# Exploring a nanobody interface with a UPF0235 protein

The target is the UPF0235 protein DRN01_01030 from Thermoplasmata, or possibly one domain of it: MTNVDDSIGESMEGVTLKIHVSTNSKKNLFPAGYDEWRKSIEIHVTQPPQDNKANKEIIQIISNFFNTKTENVKIISGKSSREKRIMVLSMSKKEVIDKLRGAFDELQ

The starting binder is a nanobody: QVQLVESGGGLVQAGGSLRLSCAASGSTGDIVFMGWYRQAPGKQREVVATSFDDGFLLYADSVKGRFTISRDNDKNTVDLQMNNLKPEDTADYYCRALFPRGGGGLDDYWGQGTQVTVSS

A model of the two together, with the target as the first chain:
Amino acid sequence: MTNVDDSIGESMEGVTLKIHVSTNSKKNLFPAGYDEWRKSIEIHVTQPPQDNKANKEIIQIISNFFNTKTENVKIISGKSSREKRIMVLSMSKKEVIDKLRGAFDELQ
Amino acid sequence: QVQLVESGGGLVQAGGSLRLSCAASGSTGDIVFMGWYRQAPGKQREVVATSFDDGFLLYADSVKGRFTISRDNDKNTVDLQMNNLKPEDTADYYCRALFPRGGGGLDDYWGQGTQVTVSS
Repeated sequence: MTNVDDSIGESMEGVTLKIHVSTNSKKNLFPAGYDEWRKSIEIHVTQPPQDNKANKEIIQIISNFFNTKTENVKIISGKSSREKRIMVLSMSKKEVIDKLRGAFDELQ
Repeated sequence: QVQLVESGGGLVQAGGSLRLSCAASGSTGDIVFMGWYRQAPGKQREVVATSFDDGFLLYADSVKGRFTISRDNDKNTVDLQMNNLKPEDTADYYCRALFPRGGGGLDDYWGQGTQVTVSS
């Protein structure tokens, strides 16, 4: 049913998100969908993957979505991979799920 | 196998200082973050301070201005300088280290803990 929970982990520092990145997209979009097979939240970024450009854009997109500072958004795994794990500091799992569900509803 | 070894705990009077140290041995990769956590009797474990690999430092509000975390990436050590200690800082203090794994995974290691007791 609500499979987004499978992409979200709890930590004492905040919440972790499993994401799958598409670079060189027409526009930035987060969430851009949910991959049931990878159990990952999709994100589209306009920047190319090279020179850490996509990673910087990912941090800005996610921080804006959660209305938090960029320093509170960390790539904790997969810095060189399209499959990444992101930590968002100082948020609860409930807050994160509620915002993501709201955003997924708007994609329909 | 990674092992975390804490040291520096003990008994100290209020207003005093202690320095905790943690060393990660057996590591073959880069550490995402290292940090200090504590658990007082009857309470849940809480974050005290965390040092991230990008240099960002996170502190619990209750320790800001009194505690300083420092990290040596070459030695894979993290220290916690605790100044102006208060009885409410009494707890078991635990070191934690988080390593990246392929495929977006993470390996999470905890030390055995070191006791800090602050007498009034």

Residues are numbered sequentially along each chain, without an antibody numbering scheme. The site lies mostly on the target's strands, where hydrophobic I76, M87 and L89 sit among polar K18, K74, S77 and R85. Loop residues M12, E13 and K79 and helix residue E71 complete it. The nanobody's CDR2 covers the region around K74, CDR3 runs past S77 and R85, and the framework meets M12 and E13.

All structures and effects described here are computed predictions, with no experiment behind them. Each mutant is compared with the template, meaning the best design so far.

## 1. F56->L

F56, in the binder's CDR2, lies against the target's E71, K74 and L89. Leucine in its place is predicted to destabilize the complex severely, so the template stays. No reliable binding pose emerges. Hydrophobicity alone seems insufficient here, perhaps because a flat ring covers L89 and the lysine's carbon chain better.

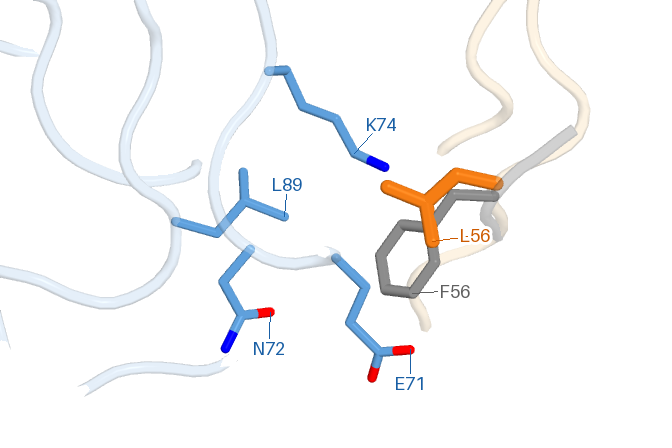
F56->L laid onto the template's pose near target E71, K74 and L89, with the old side chain gray, the new one orange and target residues blue. These views use one predicted model apiece and draw its polar contacts as dashes; some don't hold up in repeat predictions, and the text doesn't count them.

## 2. G105->Y

G105, in CDR3, hydrogen-bonds to the target's S77 through its backbone. With tyrosine here, predicted affinity increases, and the mutant becomes the template.

Y105 keeps that bond and reaches target K18. Binder T50 and G103 gain hydrogen bonds to target E13 and K18, respectively, and binder P100 meets S77, while binder F52 loses target L89. With so much shifting, the gain may reflect a general resettling more than the ring itself.

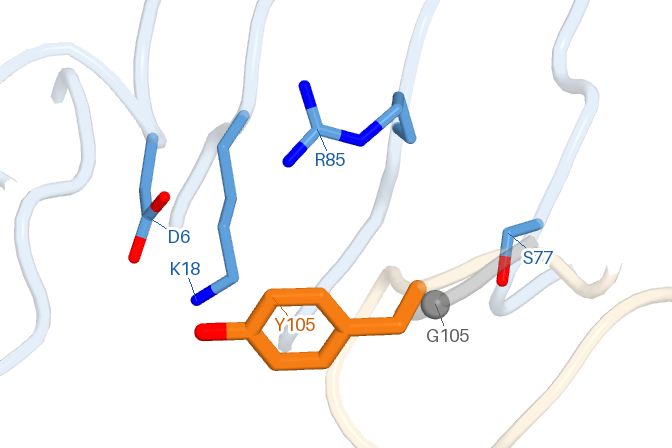
G105->Y with target K18, S77 and R85.

## 3. V32->A

V32, in CDR1, rests on the target's I76. Trimming it to alanine is predicted to stabilize the complex, and the mutation is carried forward. A32 still touches I76, and binder F52 recovers its contact with target L89. The smaller side chain may let the neighboring loops sit more comfortably.

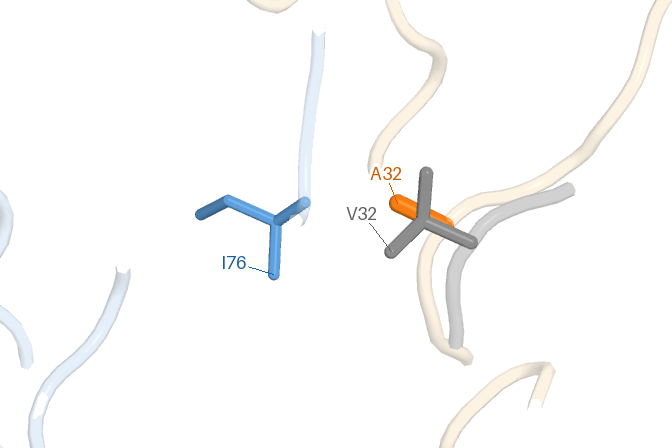
V32->A beside target I76.

## 4. F52->Y

F52, in CDR2, contacts the target's K74, M87 and L89. Adding a hydroxyl makes predicted affinity decrease sharply, and phenylalanine is retained.

Of those partners, Y52 keeps only K74. Binder F33 also loses target M87, T50 loses its bond to target E13, and Y105 leaves target K18. The hydrophobic patch probably has neither room nor a hydrogen-bonding partner for the hydroxyl.

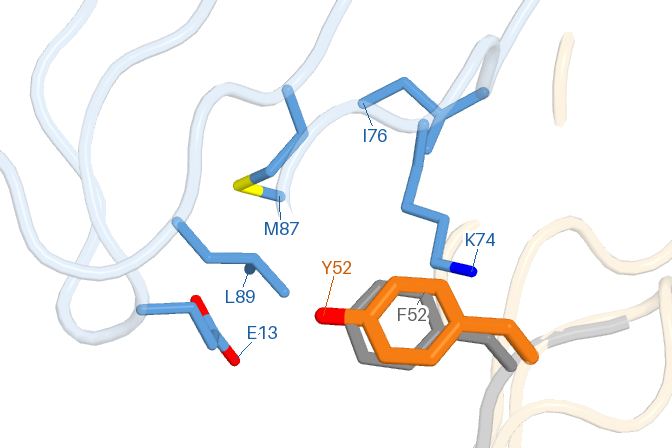
F52->Y among target K74, I76, M87 and L89.

## 5. L106->Y

In the template, L106 of CDR3 touches the target's I76 and S77. Tyrosine is predicted to stabilize the complex and joins the template.

Y106 bridges target I76 and R85, and binder L98 now reaches I76 too. Tyrosine plausibly suits this boundary because its ring can lie against both an aliphatic side chain and an arginine.

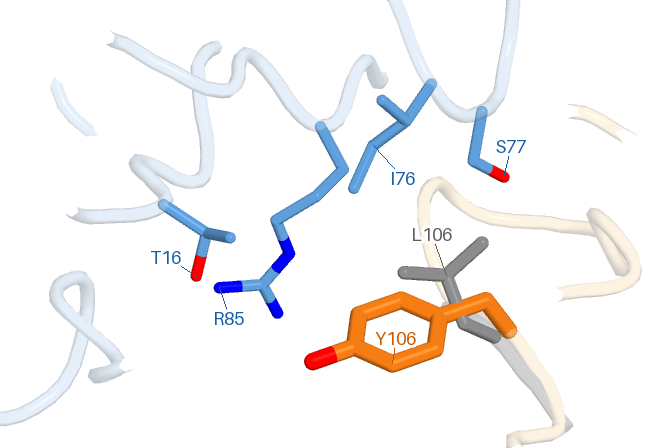
L106->Y with target I76, S77 and R85.

## 6. R101->A

R101, in CDR3, makes a backbone hydrogen bond to the target's S77. Replacing it with alanine leaves predicted affinity about the same, and the template is unchanged. A101 makes the same bond, which suggests that the arginine side chain contributes little.

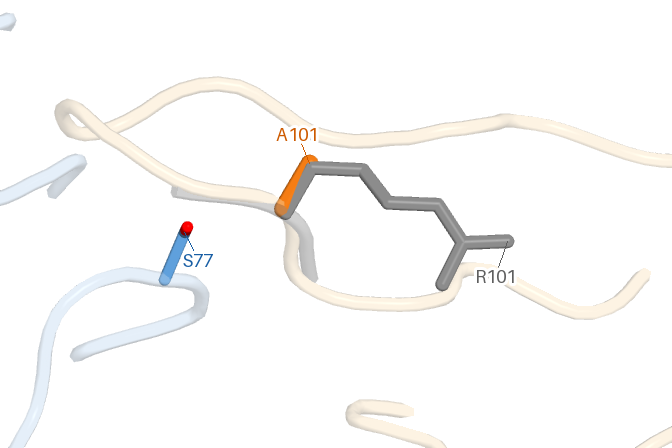
R101->A near target S77.

## 7. F56->L

This mutation returns on the updated template, where binder F56 still contacts the target's E71, K74 and L89. Again it is predicted to destabilize the complex severely, and it is dropped. The model finds no dependable pose, so the gains elsewhere apparently cannot replace the ring.

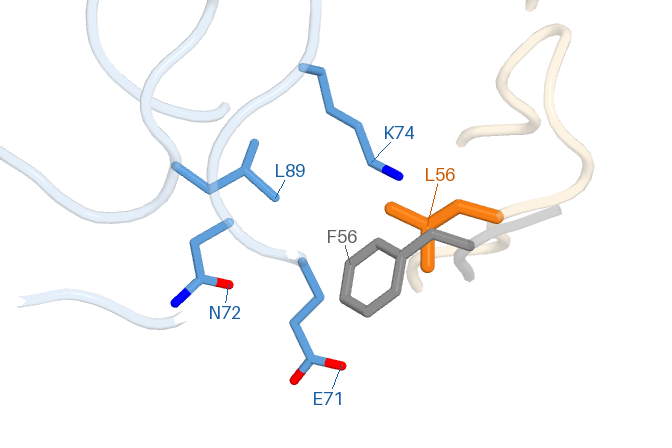
F56->L with target E71, N72, K74 and L89.

## 8. L58->E

L58, in CDR2, leans on the target's E13. Predicted affinity decreases steeply with glutamate, so leucine stays. The mutant has no convincing pose. A likely cause is that it trades a nonpolar contact for a negative charge next to the already negative E13.

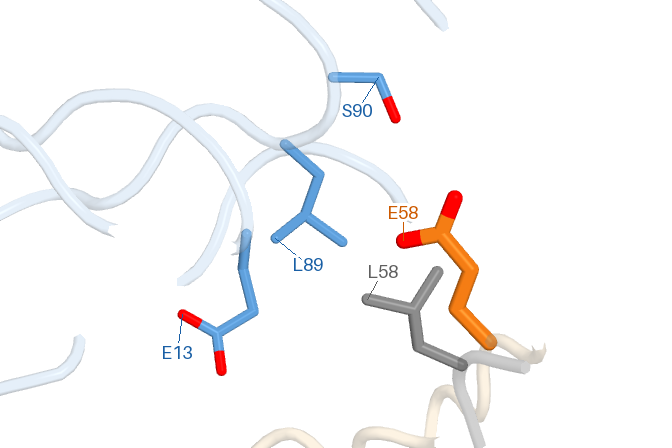
L58->E laid onto the template's pose, with target E13, L89 and S90.

## 9. T50->Y

T50, in CDR2, hydrogen-bonds to the target's E13. Tyrosine here is predicted to destabilize the complex greatly and is not kept.

Y50 touches E13 without the hydrogen bond. Binder V47 loses target M12 and E13, and binder F33 loses target M87. The large ring probably crowds the space into which this target loop fits.

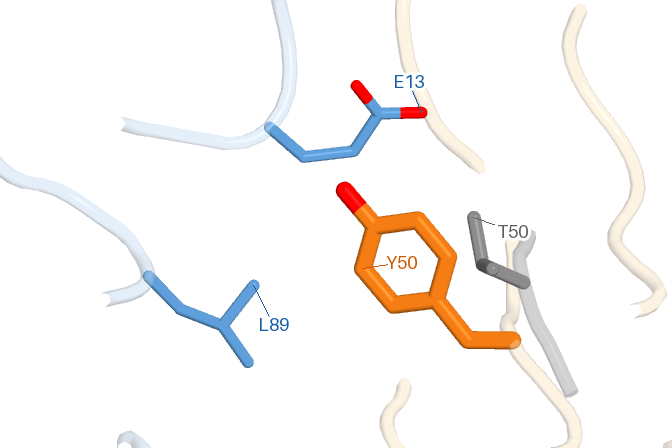
T50->Y with target E13 and L89.

## 10. F56->Q

Binder F56, the ring against the target's E71, K74 and L89, now becomes polar glutamine. The result is a large decrease in predicted affinity, and the template stands.

The nanobody adopts a different pose, in which Q56 only grazes target S90. Since neither leucine nor glutamine substitutes for it, the aromatic ring appears to help fix the binder's orientation.

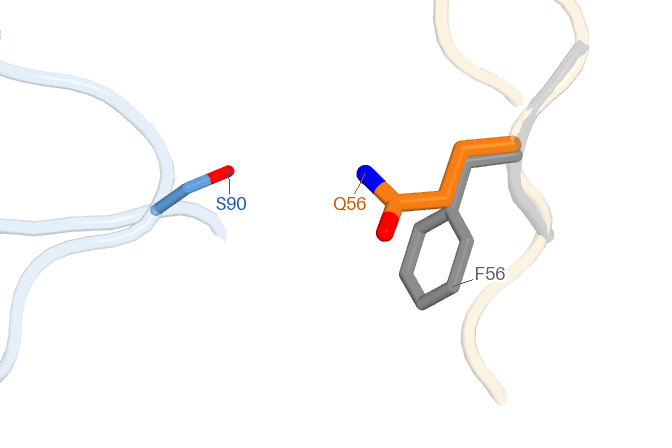
F56->Q near target S90, with the old binder laid onto the new pose.

## 11. G103->S

G103, in CDR3, only brushes the target's K18 and E83. Serine has little effect on predicted affinity and is not adopted. S103 stays just as peripheral, with a faint additional touch on target S81, so its hydroxyl seems to find no useful partner.

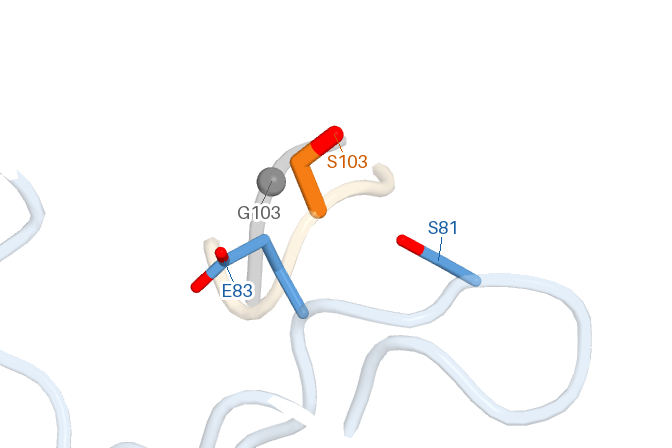
G103->S near target S81 and E83.

## 12. Y105->G

This mutation restores the original glycine at binder position 105, whose backbone bonds to the target's S77. Predicted affinity is essentially unchanged, and the template keeps Y105.

The bond survives, although binder Y106 loses target I76. The contacts do not explain why tyrosine helped earlier yet is dispensable now. Its value may depend on context, since positions 32 and 106 have changed in the meantime.

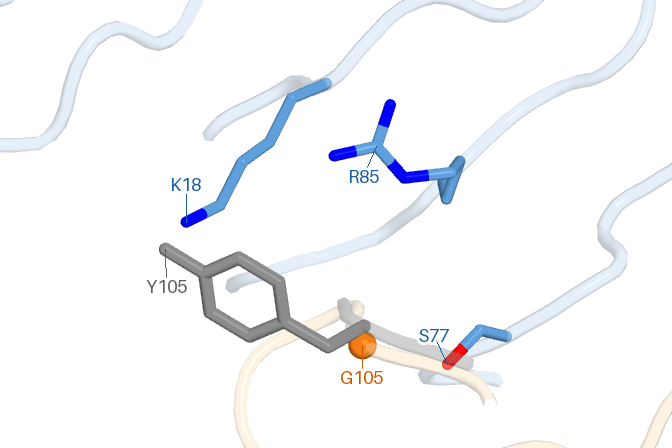
Y105->G with target K18, S77 and R85.

## 13. Y105->T

Binder Y105, with its backbone bond to the target's S77, next becomes a small, branched threonine. The complex is predicted to be about as stable as before, so the template stays. T105 preserves the bond, while binder G104 loses its own to target R85, apparently at little cost.

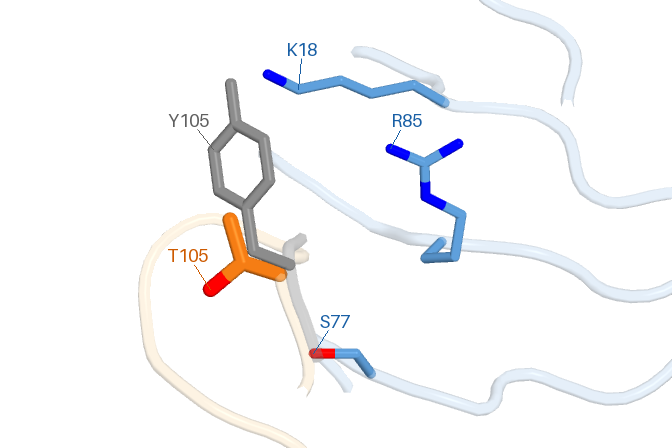
Y105->T with target K18, S77 and R85.

## 14. P100->F

P100, in CDR3, sits against the target's S77. Phenylalanine is predicted to destabilize the complex, and proline remains.

F100 spreads over target I75, I76, S77 and K79, and binder G104 and Y106 gain contacts with S77. However, the backbone bonds from binder R101 to S77 and from G104 to target R85 disappear, as does the contact of binder A32 with I76. Proline may hold the loop in a shape that matters more than the added surface.

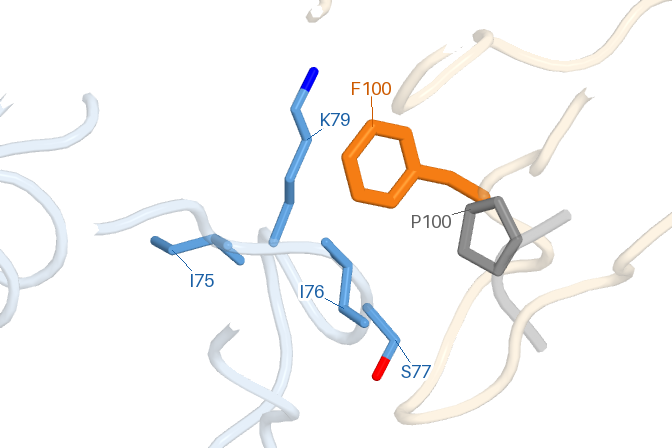
P100->F with target I75, I76, S77 and K79.

## 15. Y105->F

Binder Y105, bonded through its backbone to the target's S77, now loses just its hydroxyl. Predicted affinity hardly moves, and tyrosine stays. F105 makes the same bond, as glycine and threonine do, so in this template the position seems to work mainly through its backbone.

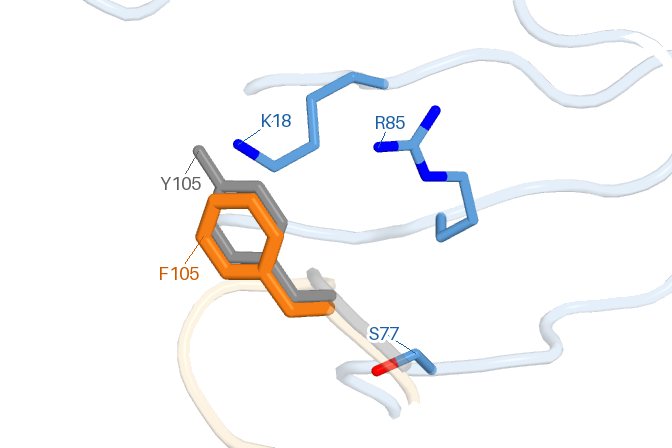
Y105->F with target K18, S77 and R85.

## 16. F33->L

F33, in CDR1, contacts the target's M87. Predicted affinity increases with leucine, making this mutant the new template.

L33 maintains the M87 contact, and binder T50 now nestles against target E13 as well as bonding to it. A smaller hydrophobic side chain may relieve crowding and let that target loop settle closer.

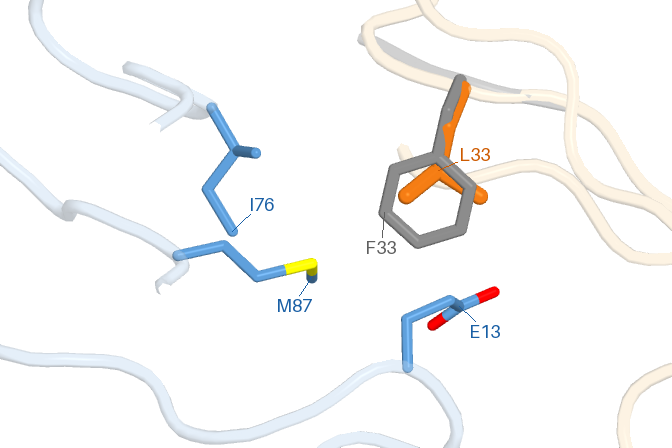
F33->L with target E13, I76 and M87.

## 17. D54->R

D54, in CDR2, lies against the target's K74 and forms a salt bridge with it. Reversing the charge is predicted to destabilize the complex, so aspartate is kept.

R54 makes no lasting contact with the target, though binder F52 picks up target E13. The lost salt bridge, and possibly repulsion from K74, would account for the decline.

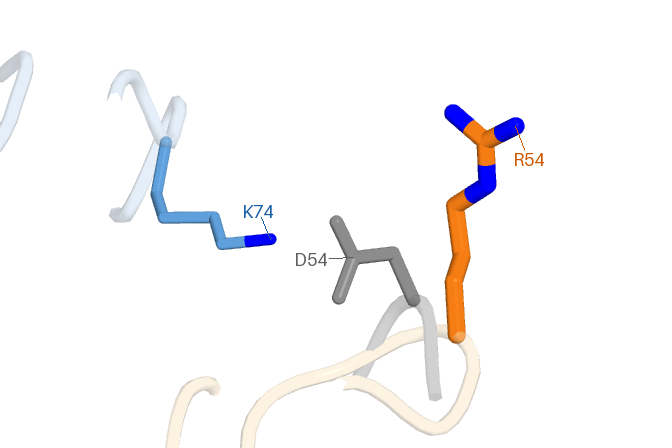
D54->R beside target K74.

## 18. G104->L

G104, in CDR3, bonds through its backbone to the target's R85. With leucine, predicted affinity stays roughly level, and the template is retained.

L104 keeps the bond and reaches target K18, E83 and K84, while binder G103 gains backbone bonds to target S77 and G78. In exchange, binder R101 loses its bond to S77 and Y105 loses K18. The gains and losses seem to cancel.

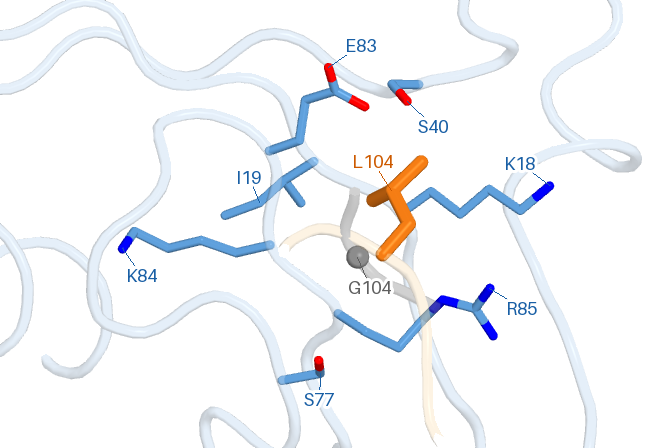
G104->L with target K18, S77, E83, K84 and R85.

## The final design

The best design carries V32->A/F33->L/G105->Y/L106->Y. Its interface is modelled with confidence, and its predicted affinity is far higher than that of the starting nanobody.

Its sequence is: QVQLVESGGGLVQAGGSLRLSCAASGSTGDIALMGWYRQAPGKQREVVATSFDDGFLLYADSVKGRFTISRDNDKNTVDLQMNNLKPEDTADYYCRALFPRGGGYYDDYWGQGTQVTVSS

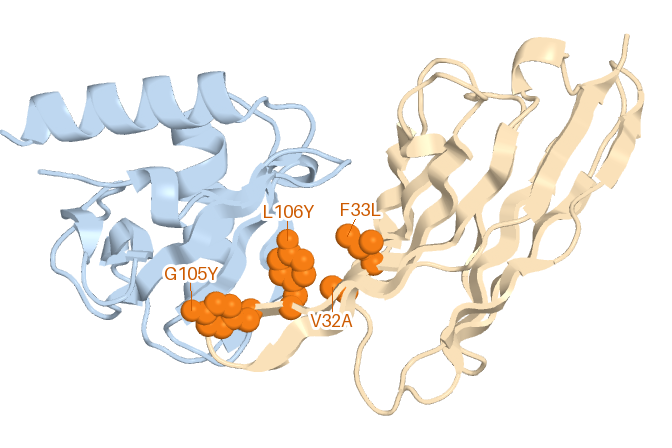
The final complex, with the target pale blue, the binder pale orange and the side chains that differ from the start as orange spheres.

## What this target wants

The predictions favor phenylalanines at binder positions 52 and 56, covering the target's K74, M87 and L89. Even an added hydroxyl at 52 is costly, as is leucine or glutamine at 56. Beside them, an acidic residue at 54 suits target K74. CDR1 does better with smaller nonpolar side chains: alanine at 32 against target I76 and leucine at 33 against target M87.

Around the target's E13, the models favor a small hydrogen-bonding residue at binder position 50 and a nonpolar one at 58. Binder Y37, V47, R96 and W110 also hold the M12 and E13 loop, and binder D53 pairs with target K79, though none of these was mutated.

In CDR3, the predictions favor proline at 100, tyrosine at 106 across target I76 and R85, and backbone hydrogen bonds to target S77 and R85. Binder positions 101, 103, 104 and 105 tolerate the substitutions tried. The changes they argue against are bulky rings at 50 or 100, a negative charge at 58 and a positive charge at 54.